# Mutations in a nanobody designed against a TrmB family regulator

The starting design was a nanobody (VHH) that sat against a largely helical face of a TrmB family transcriptional regulator from Nitrososphaerota. All complexes described here were modeled, and all binding outcomes are predictions from those models rather than measurements.

Target sequence: MKLSEITQTLVSEIKLTEIQAKIFLHVVLHGQMNTSKISDELNISLDDATVNCKKLVDLGGFIDMPNDEFEAMHPRFTAVNMYRKLCEREQKEFKKNLEIDNIGVALEVSYDDARTKYNKKM

Starting nanobody sequence: DVQLQASGGGSVQAGGSLRLSCVASQNLSDDDILGWYRQVPGSQRERVALIDRYMTLYAGSVEGRFTISRDNAKNSIYLQMNNLKPEDSAVYYCRAERRRAYWGQGTQVTVSS

The predicted pose of the binder on its target:
């Protein structure tokens, strides 16, 4: 899957906003970071970065870290978790959804690479 | 805040087994993502195994040798480590995630040739 297709699935199936989907994917692909770095790298306001990172925690996509940092949970777990929380909010039965599973599979290698190759990007 | 207490580390020869335990101070939920990580001095912590209500996931280097499990009645997470290798030597940390990450204090595993 291409990143654009993953972004659209996050919006359509998990009902993230476009900005939330971009923030989620950026942290998945590049690792834990603070809101200032997210703001700079995505060219969004610090306020938008902060509000949406906190919302992603509520939605089950991120964990809150010290010093205004946020980390994505593993995408095979977080994609399912965010979908489950959506189902709860909409009072829908949570069932296996291949579109959601495919997000996690598509992102897994990039997520792992970012966290094993972190020190080499300097 | 959740406090995690890890134990079960020690020294073993290659090919041996150890079972790590981690006890949480509060009830663990089925929705928590629970895991074990390890760290060699000078390196970043690496994921070893994760578990939640629906699935488990293992690092490729440990798949088939390590088994993560949980016992919600005992508020505990386990890592059964079989066929240990010297490269498995590290401090092992348990972790629980819900809205924040909570870490155990670590338990040392040393595998000698």
């Amino acid at each position: 899957m291409k990143l654009s297709e993953i972004t659209q699935t996050l919006v359509s199936e998990i009902k993230l906003t476009e900005i939330q989907a971009k923030i989620f994917l950026h942290v998945v692909l590049h690792g834990q970071m603070n809101t200032s770095k997210i703001s700079d790298e995505l060219n969004i306001s610090l306020d938008d970065a902060t509000v949406n990172c906190k919302k992603l925690v509520d939605l089950g996509g991120f964990i809150d870290m010290p010093n205004d940092e946020f980390e994505a949970m593993h995408p095979r777990f977080t994609a399912v978790n965010m979908y489950r929380k959506l189902c709860e909010r909409e009072q829908k039965e949570f069932k296996k959804n291949l579109e959601i599973d495919n997000i996690g599979v598509a992102l897994e290698v990039s997520y792992d690479d970012a966290r094993t190759k972190y020190n080499k990007k300097m | 805040d959740v406090q995690l207490q890890a134990s079960g580390g020690g020294s073993v020869q290659a090919g041996g087994s150890l079972r790590l335990s981690c006890v949480a101070s509060q009830n663990l939920s089925d929705d928590d993502i629970l895991g074990w990580y390890r760290q060699v001095p000078g390196s970043q912590r690496e994921r070893v195994a994760l578990i939640d209500r629906y699935m488990t996931l293992y690092a490729g280097s440990v798949e088939g040798r390590f088994t993560i499990s949980r016992d919600n009645a005992k508020n505990s997470i386990y890592l059964q480590m079989n066929n240990l290798k010297p490269e498995d030597s590290a401090v092992y940390y348990c972790r629980a995630e819900r809205r924040r990450a909570y870490w155990g204090q670590g338990t040392q595993v040393t595998v000698s040739s």

Residues are numbered sequentially along each chain, without an antibody numbering scheme. The binder's Ile33 (CDR1) and Leu50, Asp52, Met55 and Leu57 (CDR2) gathered around target Phe77, while CDR3 reached target Val57, Asp58, Asp64 and Met73. Salt bridges joined binder Asp31, Arg47 and Arg99 to target Arg84, Asp112 and Asp58, respectively. Each candidate carried one binder mutation and was compared with the working design, the best obtained up to that point.

## Arg98Lys

The Arg98Lys variant was predicted to bind the target far worse. In CDR3, Arg98 had only grazed target Ile63 and Met73, yet with lysine the complex could not be modeled reliably. Such marginal contacts did not explain the loss, and arginine was kept.

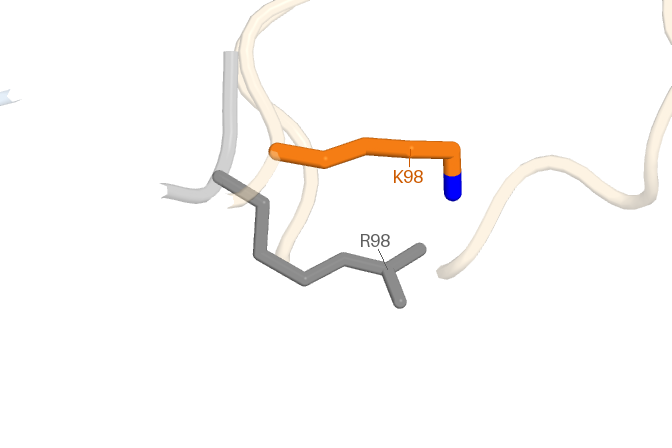
Arg98Lys, with the old side chain in gray and the new in orange; target residues, blue in the close-ups, are too distant to be drawn here. Only one of the repeated predictions is pictured each time, with dashes for its possible hydrogen bonds; the text follows the consensus of the predictions, so the two can differ.

## Glu97Arg

Following Glu97Arg, predicted binding was sharply reduced. Glu97 in CDR3 had rested against target Met73, whereas the arginine candidate had no dependable placement. A longer, oppositely charged side chain may have fitted poorly beside this nonpolar residue. The mutation was dropped.

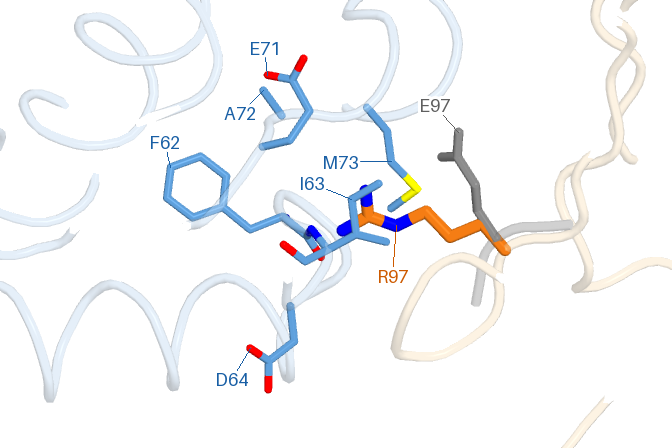
Glu97Arg superimposed on the earlier pose, with target residues including Ile63, Asp64, Glu71 and Met73.

## Leu50Tyr

For this binder, Leu50Tyr was predicted to hinder binding severely. Leu50 in CDR2 had nestled against target His74 and Phe77, and with tyrosine the binder's position became uncertain. The site may have lacked room for a rigid phenolic ring, and leucine remained.

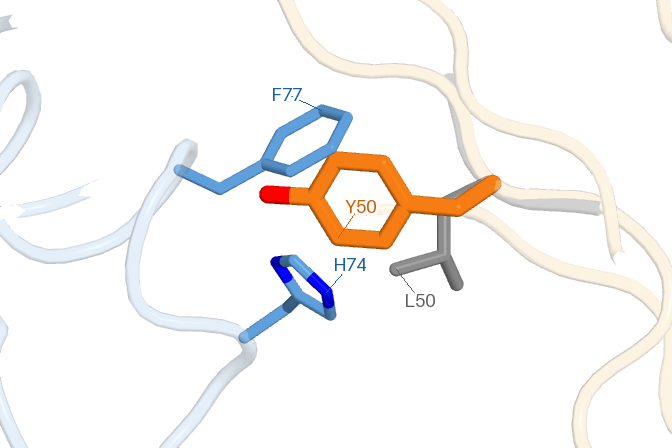
Leu50Tyr superimposed on the earlier pose, with target His74 and Phe77.

## Arg98Thr

The Arg98Thr variant bound the target better in the prediction. Where arginine had brushed target Ile63 and Met73, threonine brushed only Met73, and neighboring binder Glu97 lost its contact with that methionine. The contacts did not account for the gain, which may have reflected the shape of CDR3. This candidate became the working design.

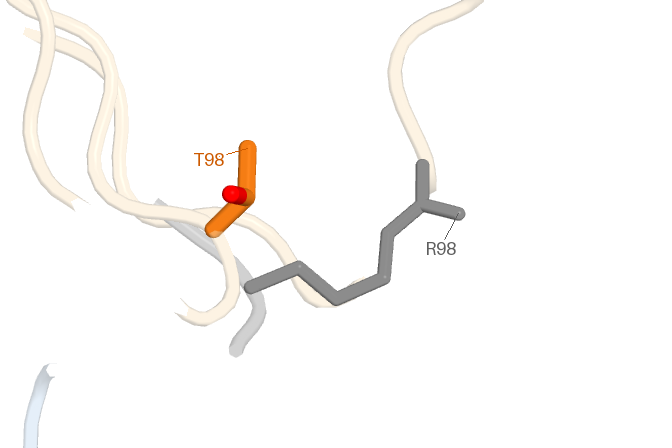
Arg98Thr, with no target residue near enough to be drawn.

## Ala101Thr

Following Ala101Thr, computed binding fell steeply. Ala101 in CDR3 had lain against target Ile63, and the threonine candidate yielded no trustworthy complex. A branched, polar side chain may have crowded a spot suited to a methyl group. Alanine was retained.

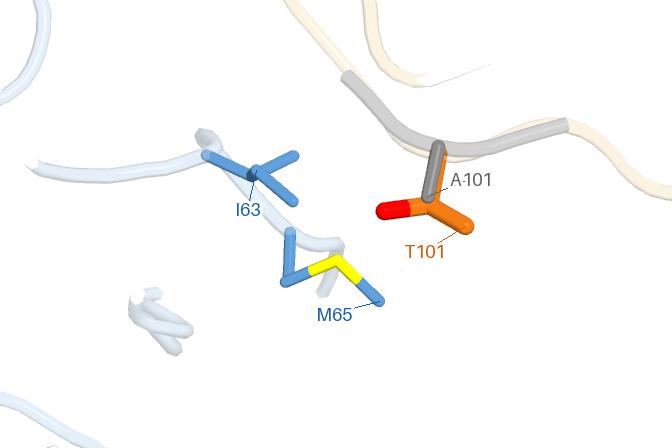
Ala101Thr superimposed on the earlier pose, with target Ile63 and Met65.

## Met55Gln

For this binder, Met55Gln was predicted to help binding. Met55 in CDR2 had leaned on target Phe77. Glutamine preserved that contact and added a hydrogen bond to the backbone of target Arg76. Its amide offered a donor that methionine lacks, at similar length, which plausibly explained the gain. The mutation joined Thr98 in the working design.

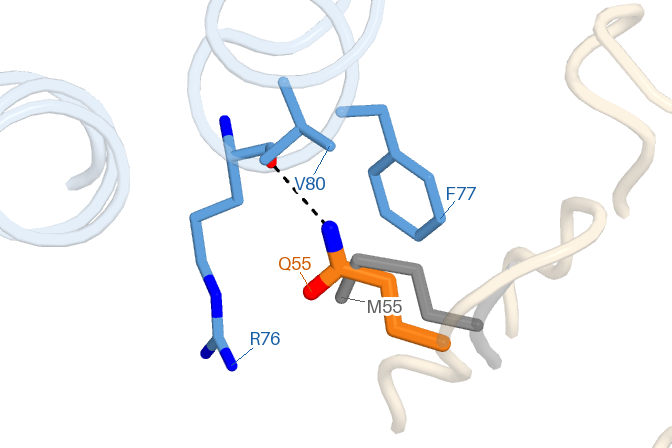
Met55Gln with target Arg76, Phe77 and Val80.

## Glu97Phe

The Glu97Phe variant was expected to bind the target worse. In the working design Glu97 contacted target Ile63, and phenylalanine reached both Ile63 and Met73. The added nonpolar contact therefore did not explain the result. Together with Glu97Arg, this suggested that the position favored glutamate's size or charge, and glutamate stayed.

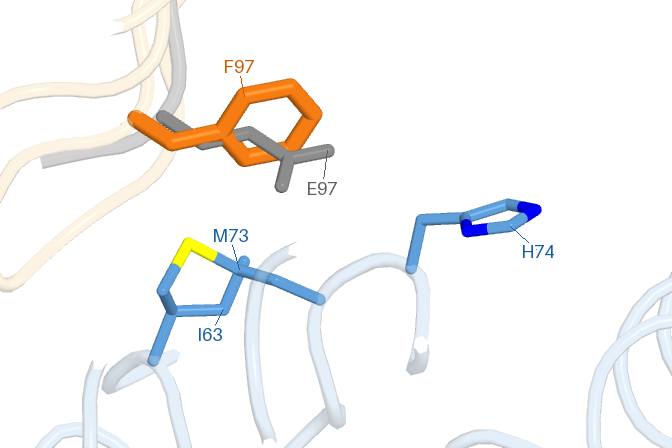
Glu97Phe with target Ile63, Met73 and His74.

## Asp52Asn

Following Asp52Asn, predicted binding to the target was enhanced. Both side chains at this CDR2 position lay against target Phe77, but asparagine also hydrogen-bonded to target Asn81. A neutral amide probably suited the aromatic neighbor better than a carboxylate, which is costly to strip of water.

Elsewhere, binder Asp31 gained contact with target Asn81 and a salt bridge to target Lys85, while binder Gln44, Tyr54 and Arg100 lost contact with target Thr116, Phe94 and Asp64, respectively. Asn52 was carried forward with Gln55 and Thr98.

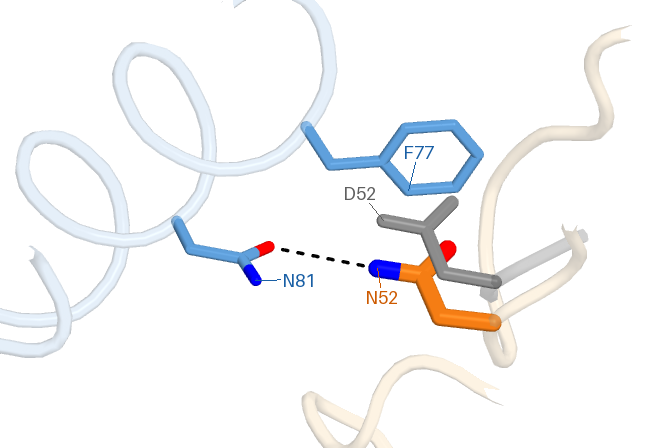
Asp52Asn with target Phe77 and Asn81.

## Leu57Phe

For this binder, Leu57Phe hindered binding in the model. Leu57 in CDR2 had touched target His74, Arg76 and Phe77. Phenylalanine lost His74, which binder Arg47 contacted instead. The flat ring apparently matched this surface less well than a branched aliphatic chain, and leucine was kept.

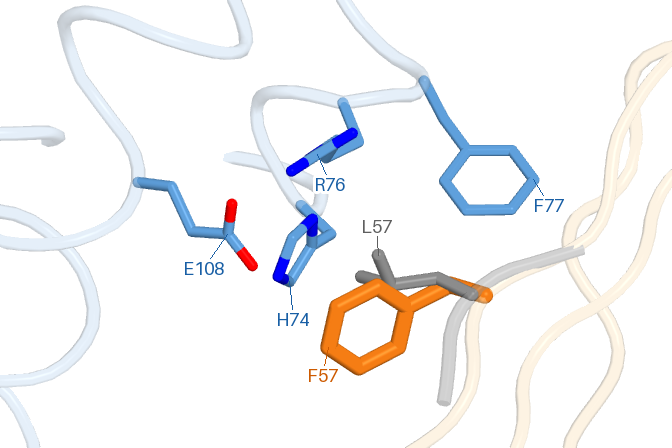
Leu57Phe with target His74, Arg76, Phe77 and Glu108.

## Arg99Glu

The Arg99Glu variant was predicted to bind the target much worse. Glutamate preserved this CDR3 residue's contact with target Val57 and its backbone hydrogen bond to target Asp64. However, the salt bridge to target Asp58 gave way to neighboring negative charges, the likely cause of the loss. Binder Arg95 gained a salt bridge to target Glu71 but also approached the like-charged target Arg115. The candidate was set aside.

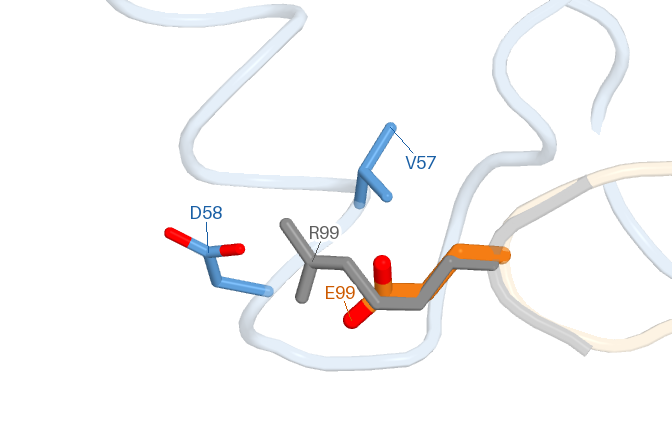
Arg99Glu with target Val57 and Asp58.

## Arg100Tyr

Following Arg100Tyr, predicted binding was essentially unaltered. Arg100 in CDR3 had skimmed target Ile63 and Asp64. Tyrosine settled against Asp64, and binder Asp31 gained packing with target Arg84. These contacts brought no clear benefit, suggesting a tolerant, peripheral position. The working design kept arginine.

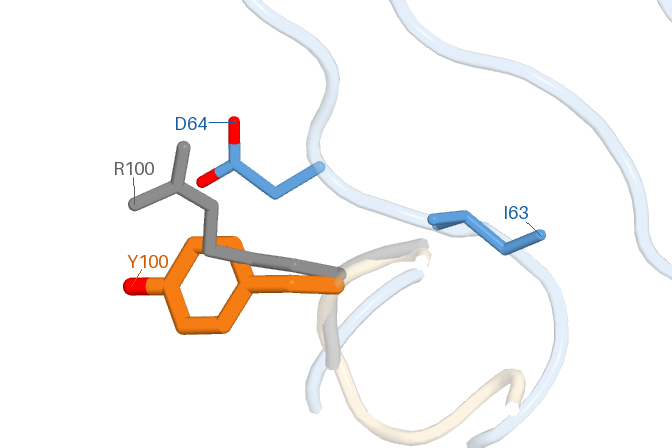
Arg100Tyr with target Ile63 and Asp64.

## Arg95Asp

For this binder, Arg95Asp was computed to hinder binding strongly. Arg95 in CDR3 had made only glancing contact with target Ile63, but aspartate left the binding mode unresolved. That contact was too slight to explain the result, although charge reversal might have disturbed the loop. The mutation was not adopted.

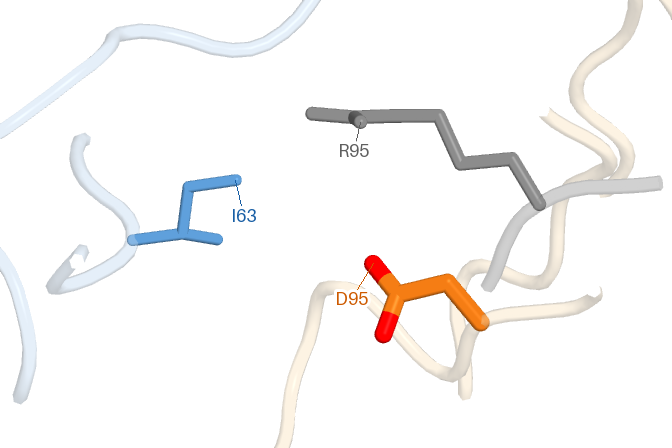
Arg95Asp superimposed on the earlier pose, with target Ile63.

## Tyr54Trp

The Tyr54Trp variant was predicted to bind the target about as well. Both rings at this CDR2 position lay against target Arg84, although binder Asp31 lost its packing with target Asn81. Either aromatic face could presumably accommodate the arginine. Tyrosine remained in place.

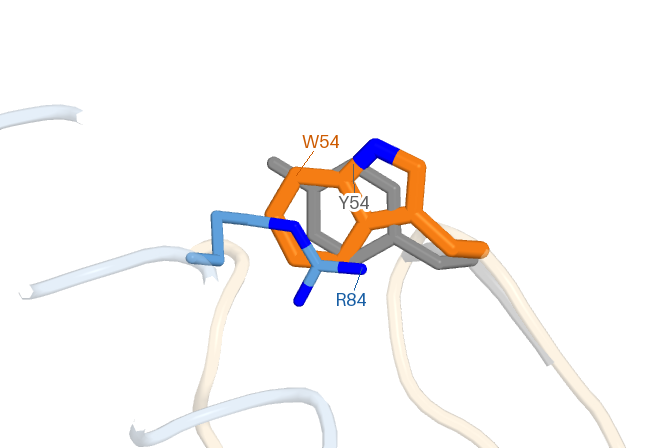
Tyr54Trp with target Arg84.

## Thr98Val

Following Thr98Val, modeled binding was reduced. Threonine had lightly touched target Ile63 and Met73, whereas valine made no persistent target contact, and binder Arg100 came to rest against target Asp64. Because valine resembles threonine in shape, the hydroxyl may have mattered, although no interface contact showed how. Threonine was retained.

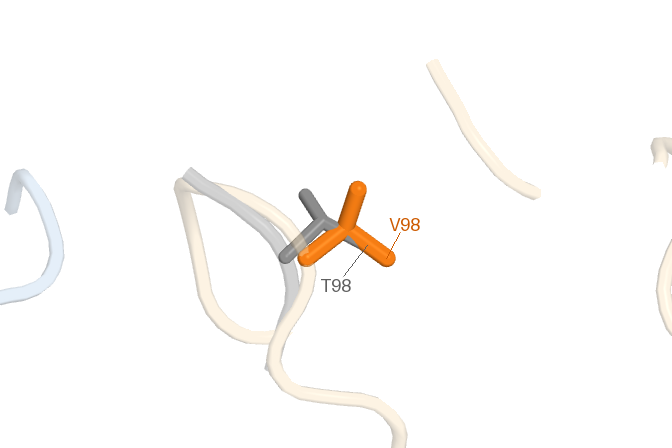
Thr98Val, with no target residue within drawing distance.

## Arg99Gly

For this binder, Arg99Gly was predicted to hinder binding greatly. The backbone hydrogen bond to target Asp64 survived, but the contact with target Val57 and the salt bridge to target Asp58 disappeared. Glutamate had kept the Val57 contact and also fared much worse, so the salt bridge appeared important. Arginine stayed.

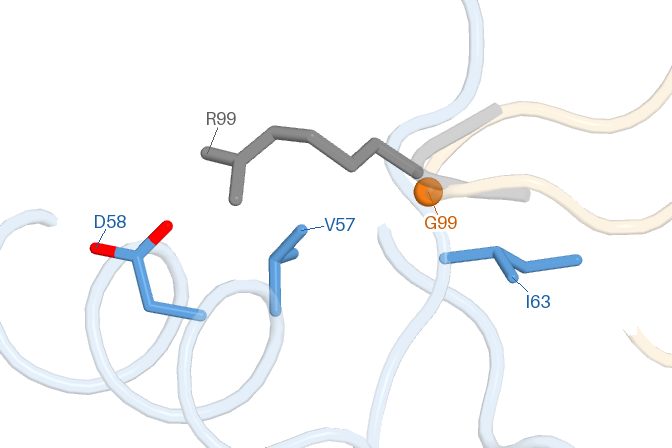
Arg99Gly with target Val57, Asp58 and Ile63.

## Tyr54Val

The Tyr54Val variant bound the target worse in the prediction. Valine gave up tyrosine's contact with target Arg84 and only grazed target Val80 and Phe94. Binder Gln55 gained contact with Val80, while binder Asp31 lost its packing with target Asn81. Since the tryptophan candidate had also lost that packing without penalty, the missing aromatic ring was the likelier cause. The working design was unchanged.

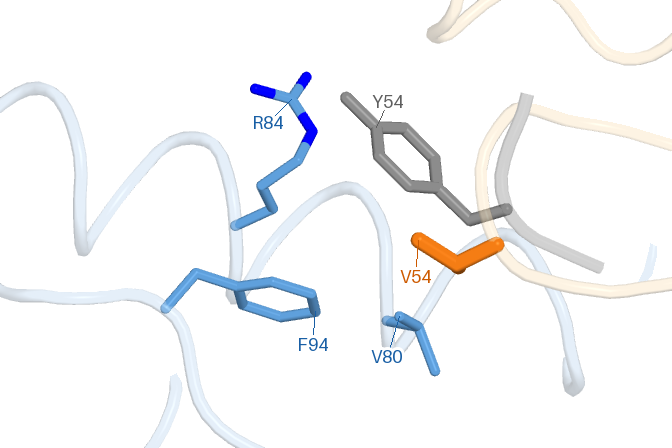
Tyr54Val with target Val80, Arg84 and Phe94.

## The final design

The best design combined Asp52Asn, Met55Gln and Arg98Thr. It was predicted to bind far better than the starting design, and its interface was modeled with confidence.

Final nanobody sequence: DVQLQASGGGSVQAGGSLRLSCVASQNLSDDDILGWYRQVPGSQRERVALINRYQTLYAGSVEGRFTISRDNAKNSIYLQMNNLKPEDSAVYYCRAETRRAYWGQGTQVTVSS

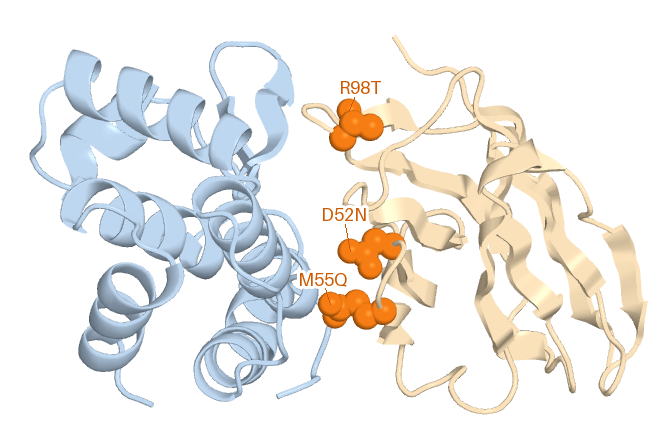
The final complex, with the target in pale blue, the binder in pale orange and the side chains that differ from the start as orange spheres.

## What the predictions favored

The interface centered on target Phe77 and nearby Met73 and His74, covered by binder Ile33, Leu50 and Leu57. The predictions favored leucine over aromatic rings at binder positions 50 and 57. At positions 52 and 55 they favored neutral amides that touched Phe77 while hydrogen-bonding to target Asn81 and the Arg76 backbone. Position 54 called for an aromatic ring against target Arg84.

Around this core, binder Arg99 paired with target Asp58, and removing or reversing its charge was strongly disfavored. Binder Asp31 bridged to target Arg84 and Lys85, despite lying near target Glu88, and binder Arg47 bridged to target Asp112; neither was mutated.

In the rest of CDR3, the predictions favored Arg95, Glu97, Thr98 and a small Ala101, which finally rested against target Met65, while position 100 accepted arginine or tyrosine. They argued against charge reversals at binder positions 95, 97 and 99, against added bulk at 50, 57, 97 and 101, and against assuming that a residue with little target contact was free to change.